The target is a bacterial DUF6883 domain-containing protein.

Target sequence: MKLPHADRLEIPKAKVVEYLLSSTHRAGRGKAGFFSAFGFQVSSWEALADALRQQARDNAVTLSEDTPFGTRYVIEGPLAASNGRQLQVRTVWFIDEGGQVPRFVTAYPLKRRMP

Starting antibody Fv, with VH and VL each numbered sequentially: VH: EVQLVQSGAEVKKPGASVKVSCKASGYTFTLNAYYWVRQAPGQGLEWIGEIVADTSFTNFNEKFKSRATLTVDTSTSTAYLELSSLRSEDTAVYYCAREIFLYYWGQGTLVTVSS VL: DIQMTQSPSSLSASVGDRVTITCKASQNVDKELAWFQQKPGKAPKGLIYSASKLASGVPSRFSGSGSGTDFTLTISSLQPEDFATYYCQQSLSLPFTFGQGTKVEIK

Predicted structure:
């Protein structure tokens, strides 16, 4: 199953700049942020947003769950960094009750699942 | 039905550690993140940190980072908060909650720190 | 840290009154703002997420509005079961932070 309405993914700039590219959003080591360590920068935040959209379009839904607010979608798979490297990430998307637009919620780094 | 059930109240002396459990049921424990929040008597709410159940990726409020440890046991569907070097100011009700909009909360665990 | 300041800290109102609680963020939090209701001895309960969206099962007399730094929770016609403390919470920037709370007393 693919994310419904994946042609209309909404990613607020503030989530990219203030959350994902913040120095406090870390993989638990060092001072560099997870996405910053792979070359994503605040000045070109759109590149990360586009990579997140592509990750969501290219990979199957790992989990869908109904909640009192709408439907939560979890998508795991590679995200292409601007330098050509692949990052394994989990993205979380949400379609509000009665809505049709998947909104970006968060992203987490994944440790490799397959040897 | 989604439930988060926490361990019972604890009384500790200054300098000790406490470990609070939060057992999840009624849904898939993995692919979720769990938040820890505390509330001192008569006070507001304070976010401690979060842990992603299957990867153990964590984020902390820097106030607690040196003393707080978040862990999970996926075989028992249980998240844990351990807080060390306790002081009287750590007397509070400690809540676990499940991510996205904090709709699902545990019942709370009172930790009392007194000499 | 983003400070969340609620106003008023407490209020007293009659059944049927319109109640307005404000929440001000020290920095832009976009629409990453939730409202919670907490009754004595209970865990908080989510009412509003994304500034204005009601959780399923929350009565329509509750509404939220705002974006950026200024947010409002409104109870259009206060009911006896609405006696509680209300908290706003931002979830844009770590650490996630709560307002200090607004206690609503029914007269």
């Amino acid at each position: 199953m693919k994310l419904p309405h994946a042609d209309r993914l909404e990613i607020p700039k503030a989530k990219v700049v203030e959350y994902l590219l913040s120095s406090t959003h870390r993989a638990g080591r060092g001072k560099a942020g997870f996405f910053s360590a792979f070359g994503f920068q605040v000045s070109s935040w759109e590149a990360l947003a586009d990579a997140l959209r592509q990750q969501a379009r290219d990979n199957a839904v790992t989990l869908s769950e109904d909640t009192p607010f709408g439907t939560r979608y979890v998508i795991e798979g590679p995200l292409a960094a601007s330098n050509g490297r692949q990052l394994q990430v989990r993205t979380v998307w949400f379609i509000d009750e009665g809505g049709q637009v998947p909104r970006f919620v968060t992203a987490y780094p994944l440790k490799r699942r397959m040897p | 039905e989604v439930q988060l059930v926490q361990s019972g109240a604890e009384v500790k002396k200054p300098g000790a550690s406490v470990k609070v459990s939060c057992k999840a049921s009624g849904y898939t424990f993995t692919l979720n993140a769990y938040y820890w929040v505390r509330q001192a008597p008569g006070q507001g709410l304070e976010w401690i940190g979060e842990i992603v159940a299957d990867t153990s990726f964590t984020n902390f409020n820097e106030k607690f980072k040196s003393r707080a440890t978040l862990t999970v046991d996926t075989s028992t569907s249980t998240a844990y908060l351990e807080l060390s070097s306790l002081r009287s100011e750590d007397t509070a009700v400690y809540y676990c909650a499940r991510e996205i909009f904090l709709y699902y909360w545990g019942q709370g665990t009172l930790v009392t720190v007194s000499s | 840290d983003i400070q969340m300041t609620q106003s008023p800290s407490s209020l007293s109102a009659s059944v049927g009154d319109r109640v307005t609680i404000t929440c001000k963020a020290s920095q832009n939090v976009d629409k990453e703002l939730a409202w919670f209701q907490q009754k004595p001895g209970k865990a908080p309960k989510g009412l509003i997420y994304s500034a204005s969206k009601l959780a399923s099962g929350v009565p329509s007399r509750f509404s939220g509005s705002g974006s950026g730094t200024d947010f409002t929770l409104t109870i259009s016609s206060l009911q006896p079961e609405d006696f509680a403390t209300y908290y706003c919470q931002q979830s844009l920037s770590l650490p996630f932070t709560f307002g200090q709370g607004t206690k609503v007393e029914i007269k």

All structures and binding effects described here are computer predictions, not measurements.

VH V52 in CDR-H2 packs on target Y108, and VL K53 in CDR-L2 forms a salt bridge with target D96. What does VH V52Y/VL K53M do to the starting design?

Result: The variant is predicted to bind worse and is dropped. VH Y52 hydrogen-bonds to target Y19 and T106, but VH E99 loses its bond to target Y108. Uncharged VL M53 only packs on target D96. These losses may outweigh the new bonds.

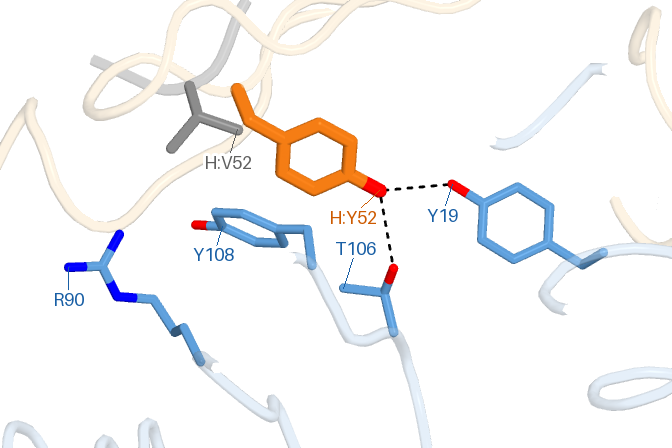
VH V52Y near target Y19, T106 and Y108, with the old side chain gray, the new one orange and target residues blue. Here and below, any dashes link polar atoms that lie close in one sampled model; a bond that most other predictions lack is treated as absent in the text.

VH D54 in CDR-H2 pairs with target R90 but lies near the like-charged E76. VH Y104 in CDR-H3 grazes target P68, while framework VL Y49 packs on target F69 and hydrogen-bonds to its backbone and to D96. How does VH D54S/Y104R with VL Y49S fare?

Result: It is predicted to be tolerated, with no real gain, so the starting design remains the current lead. The salt bridge and the tyrosine's hydrogen bonds disappear, and VH R104 finds no stable partner. Relief of the repulsion from target E76 may compensate.

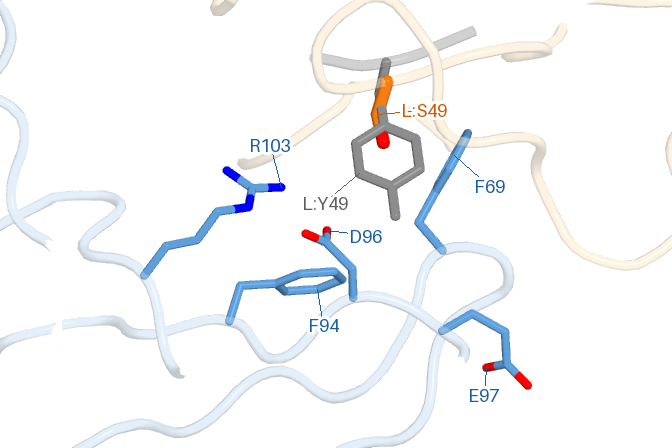
VL Y49S near target F69, D96 and R103.

VL Y49 contacts target F69 and D96, and VL S93 in CDR-L3 brushes target E18. What follows from VL Y49D/S93R?

Result: The pair is expected to hurt binding and is discarded. VL D49 gains a salt bridge to target R103, as does VL R93 to target E18. However, the tyrosine's hydrogen bonds go and VH F101 leaves target F69, losses that exposed ion pairs may not repay.

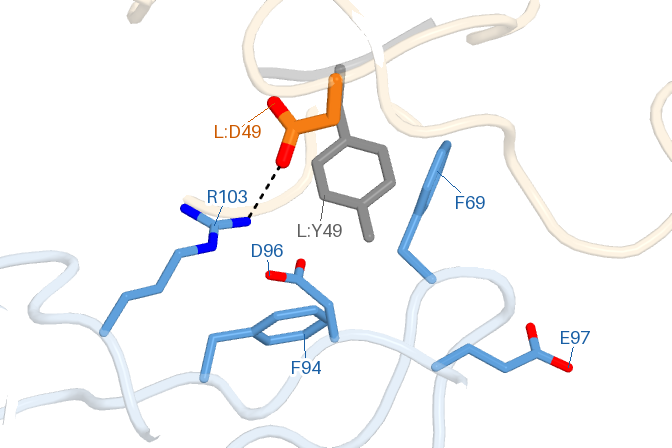
VL Y49D near target F69, D96 and R103.

VH R98 in CDR-H3 pairs with target E65, close to the like-charged R72. VL E32 in CDR-L1 pairs with target K15, which VL S91 in CDR-L3 touches lightly. What is the effect of VH R98Y with VL E32H/S91T?

Result: Binding is predicted to be far worse, and the variant is rejected. No reliable pose emerges, so new contacts cannot be read. Removing charge partners from both chains is a plausible cause.

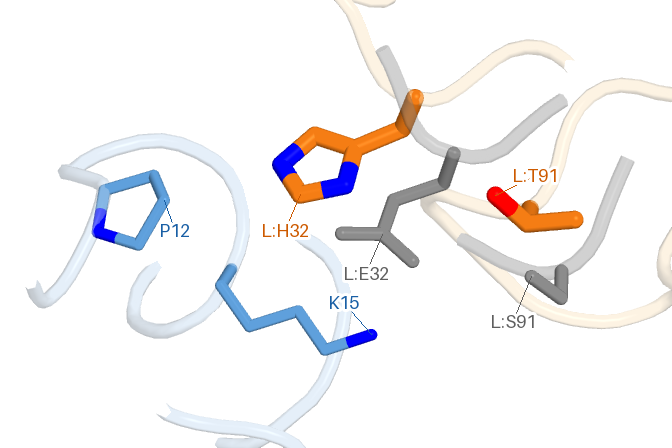
VL E32H/S91T near target P12 and K15.

VH N59 in CDR-H2 only skims target Y19, T24, H25 and R26. What happens with VH N59W?

Result: This mutation is predicted to boost binding, and the variant becomes the current lead. The tryptophan packs on target G30, K31 and Y108. Its broad ring probably covers surface that the small asparagine left open.

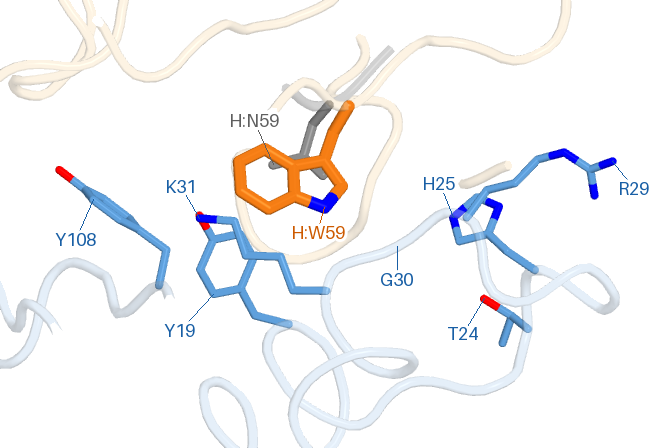
VH N59W near target G30, K31 and Y108.

In the current lead, VH L31 in CDR-H1 packs on target L63 and makes a backbone hydrogen bond to R72. VH I100 in CDR-H3 rests on target F69, R72 and F94. How does VH L31K/I100L compare?

Result: It is predicted to bind better, and both mutations are carried forward. VH K31 keeps the backbone bond, packs on target T62, L63 and R90, and forms a salt bridge with E76, despite R90's positive charge. VH L100 lies against target T67, F69 and F94. Either the added ion pair or the reshaped packing could be responsible.

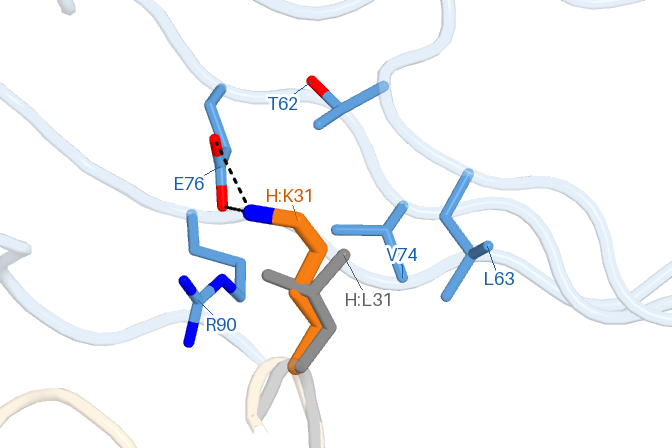
VH L31K near target T62, L63, E76 and R90.

VL E32 packs on target K15 and forms a salt bridge with it. What does VL E32S do on its own?

Result: It is predicted to diminish binding and is not kept. Serine hardly reaches target K15, and VL Y49 loses its hydrogen bond to target D96. The lysine appears to need an acidic partner.

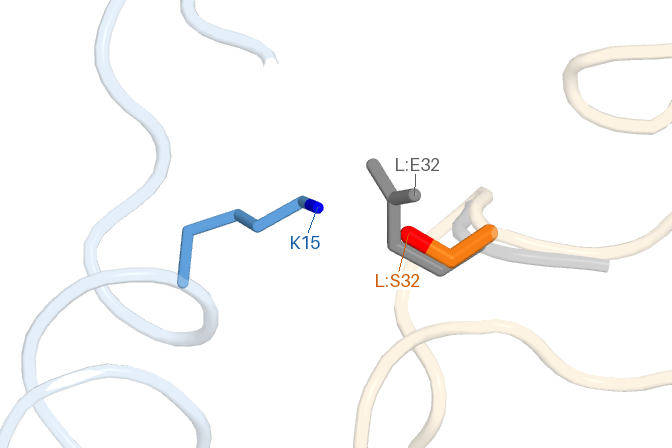
VL E32S beside target K15.

VH F101 in CDR-H3 packs on target F69 and F94, while VL S93 grazes target E18. What comes of VH F101Y/VL S93N?

Result: The combination is predicted to be harmful, so the current lead stands. VH Y101 hydrogen-bonds to target R103, but both it and VH L100 lose target F69. VL N93 makes only glancing contact. The lost packing may be the cost, though neither mutation can be singled out.

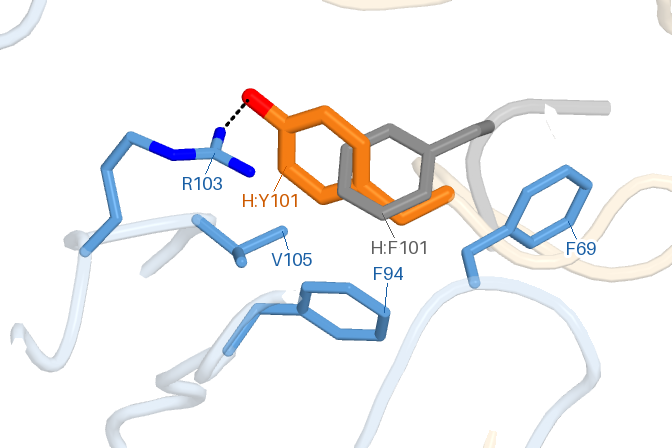
VH F101Y near target F69, F94 and R103.

VH F57 in CDR-H2 packs on target F34. VL D30 in CDR-L1 rests on target A14, and VL L92 in CDR-L3 covers target A14, K15 and E18. How does VH F57Y with VL D30S/L92E perform?

Result: The variant is predicted to bind worse and is set aside. VH Y57 lies on target P109 and L110, and VL S30 leaves target A14. VL E92 bonds to the backbone of target K15 but abandons E18, perhaps through charge repulsion. VH L100 and F101 also come off target F69.

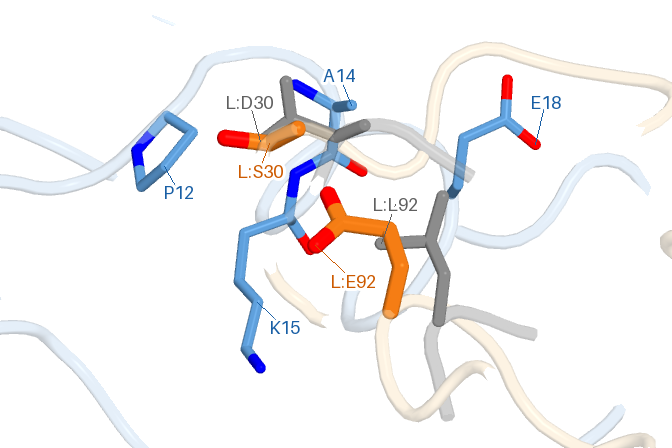
VL D30S/L92E near target A14, K15 and E18.

VH T55 in CDR-H2 packs on target L110, VH F101 sits on target F69 and F94, and VL A55 in CDR-L2 has no stable contact. What about VH T55V/F101Y with VL A55T?

Result: Together they are predicted to be advantageous, and all three enter the current lead. VH V55, which swaps a hydroxyl for a methyl, packs on target Y108 as well as L110. VL T55 brushes target F69. VH Y101 again bonds to target R103, this time keeping F69. The tyrosine's value may therefore depend on the mutations that accompany it.

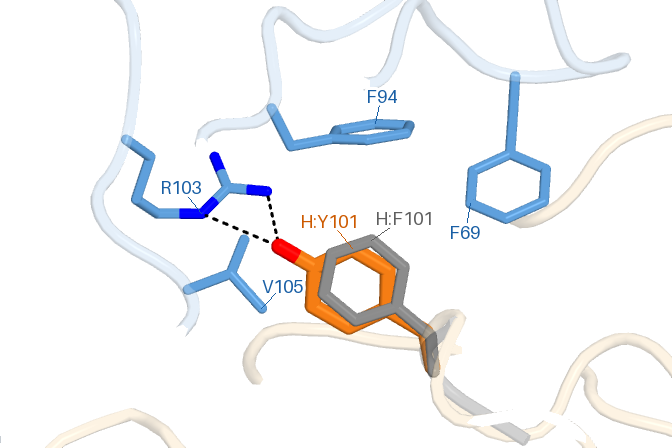
VH F101Y near target F69, F94, R103 and V105.

VH E99 in CDR-H3 now only grazes target Y19, K31 and T106. What does VH E99H do?

Result: It is predicted to be severely damaging and is dropped. Histidine makes no lasting contact, and target K31 loses both its salt bridge with VH E50 and its packing with VH W59. The glutamate's negative charge may help hold that lysine in place.

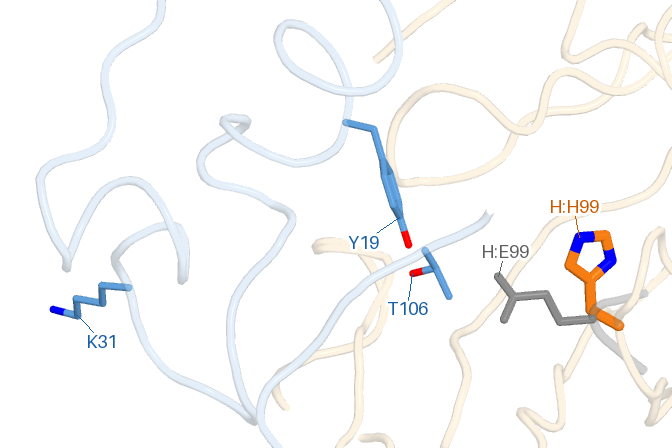
VH E99H near target Y19, K31 and T106.

VH K31 pairs with target E76 and packs on T62, L63, V74 and R90, while VH Y104 lightly touches target P68. What follows from VH K31I/Y104G?

Result: Predicted binding falls sharply, and the current lead is unchanged. VH I31 keeps much of the packing but cannot pair with target E76. VH G104 has no stable contact, and VH Y101 loses target F69. The missing charge and a more flexible CDR-H3 could both contribute.

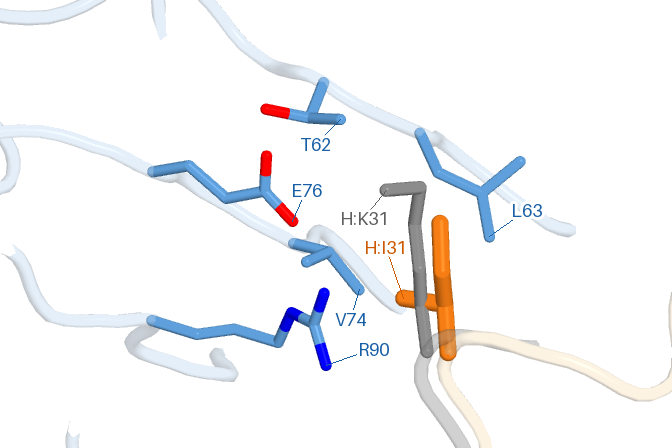
VH K31I near target L63, V74, E76 and R90.

VH R98 pairs with target E65, and VL S56 in CDR-L2 packs on target P68. VL L94 in CDR-L3 packs on target G30 and makes a backbone hydrogen bond to R29. How does VH R98Y with VL S56T/L94H fare?

Result: The set is expected to hurt binding and is not adopted. VL T56 adds a bond to the backbone of target P68, but the pose shifts and VL H94 moves to target Y19. VH Y98 finds no stable partner. Both variants carrying it fare poorly, suggesting that the bridge to target E65 matters, though neither isolates it.

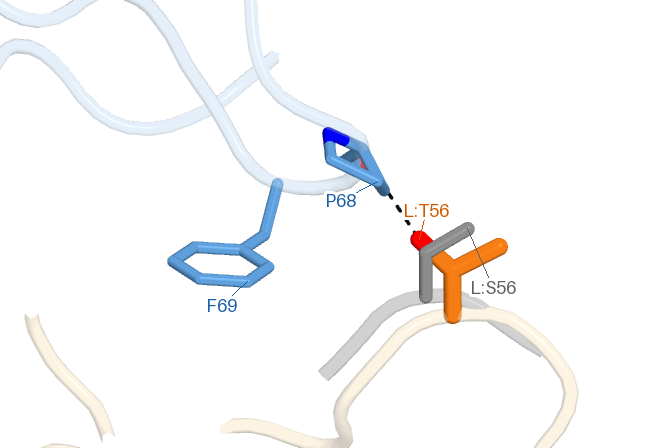
VL S56T near target P68 and F69.

VH Y104 makes only slight contact with target P68. What is the effect of VH Y104I alone?

Result: It is predicted to diminish binding and is discarded. Isoleucine makes no lasting contact, and VH L100 slips off target T67 and F69. Direct contacts explain little here. The effect may involve the shape of CDR-H3, although the earlier variant with arginine at this position was tolerated.

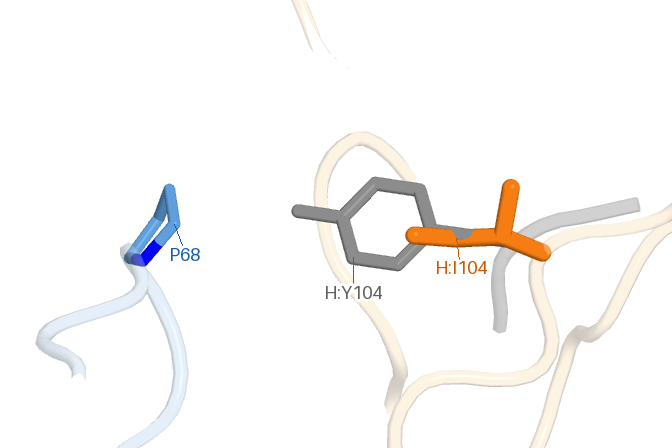
VH Y104I near target P68.

VH D54 forms a salt bridge with target R90, and VL D30 packs on target A14. What happens with VH D54L/VL D30N?

Result: The variant is predicted to bind much worse and is rejected, with no dependable pose to inspect. Since an earlier variant tolerated VH S54, the lost bridge alone is an incomplete explanation. Leucine may fit poorly among charged residues, or the VL mutation may be the cause.

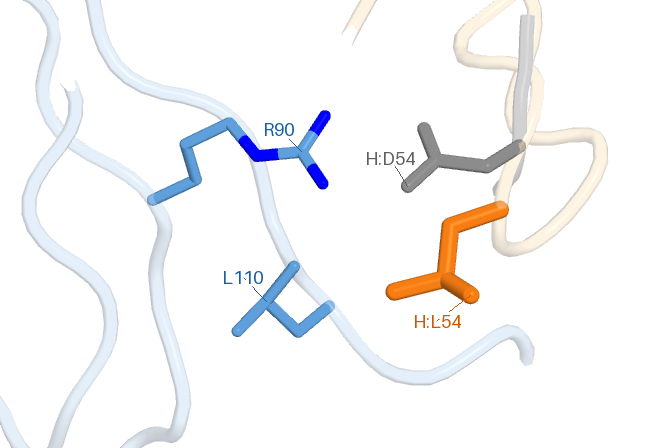
VH D54L near target R90 and L110.

VL E32 still forms its salt bridge with target K15. What does VL E32Q do?

Result: It is predicted to be highly damaging and is not kept. Glutamine merely brushes target P12 and K15, and VH L100 and Y101 lose target F69. Glutamine is about the size of glutamate, so this outcome, like that of serine, points to charge as the key property.

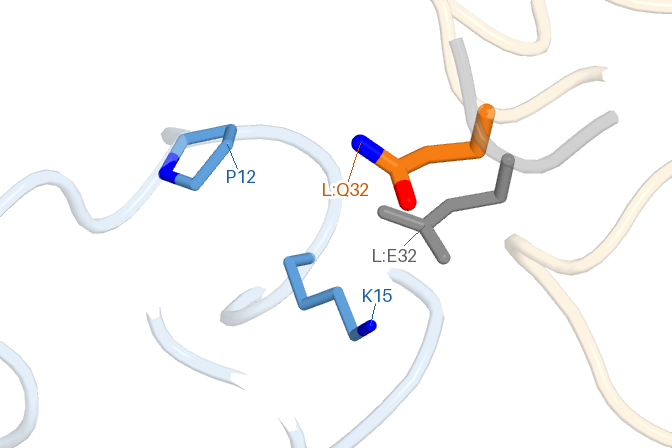
VL E32Q near target P12 and K15.

The best design overall carries VH L31K/T55V/N59W/I100L/F101Y and VL A55T. It has a confidently modelled interface and is predicted to bind far better than the starting design.

Final sequence: VH: EVQLVQSGAEVKKPGASVKVSCKASGYTFTKNAYYWVRQAPGQGLEWIGEIVADVSFTWFNEKFKSRATLTVDTSTSTAYLELSSLRSEDTAVYYCARELYLYYWGQGTLVTVSS VL: DIQMTQSPSSLSASVGDRVTITCKASQNVDKELAWFQQKPGKAPKGLIYSASKLTSGVPSRFSGSGSGTDFTLTISSLQPEDFATYYCQQSLSLPFTFGQGTKVEIK

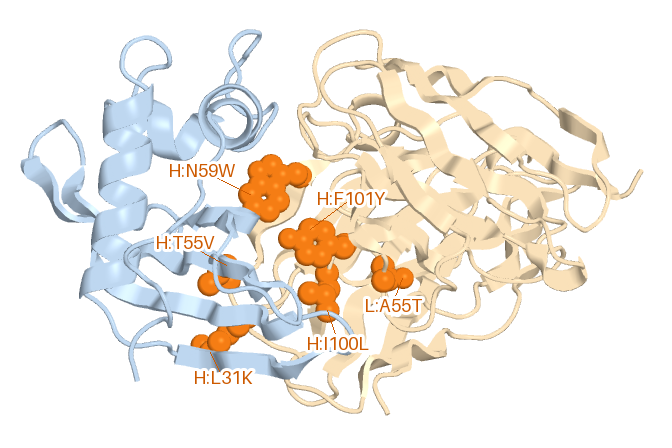
The whole final complex, with the target pale blue, the binder pale orange and side chains that differ from the start shown as orange spheres.

The predictions favor a binder that covers this target's nonpolar patches and matches the charges around them. Target F69 and F94 suit hydrophobic and aromatic side chains, here VH L100 and Y101, and several variants with poorer predicted binding lose packing on F69. Tryptophan at VH 59 is favored against target G30 and K31. The best design also places small nonpolar residues at VH 52 and 55 against target Y108, and leucine at VL 92 along the helix bearing target A14, K15 and E18.

The clearest charge preferences are for glutamate at VL 32, opposite target K15, and at VH 99, near target K31. With less certainty, the predictions favor lysine at VH 31 for target E76 and arginine at VH 98 for target E65. They argue against neutralizing these positions, placing isoleucine at VH 104, or trading established contacts for new surface salt bridges.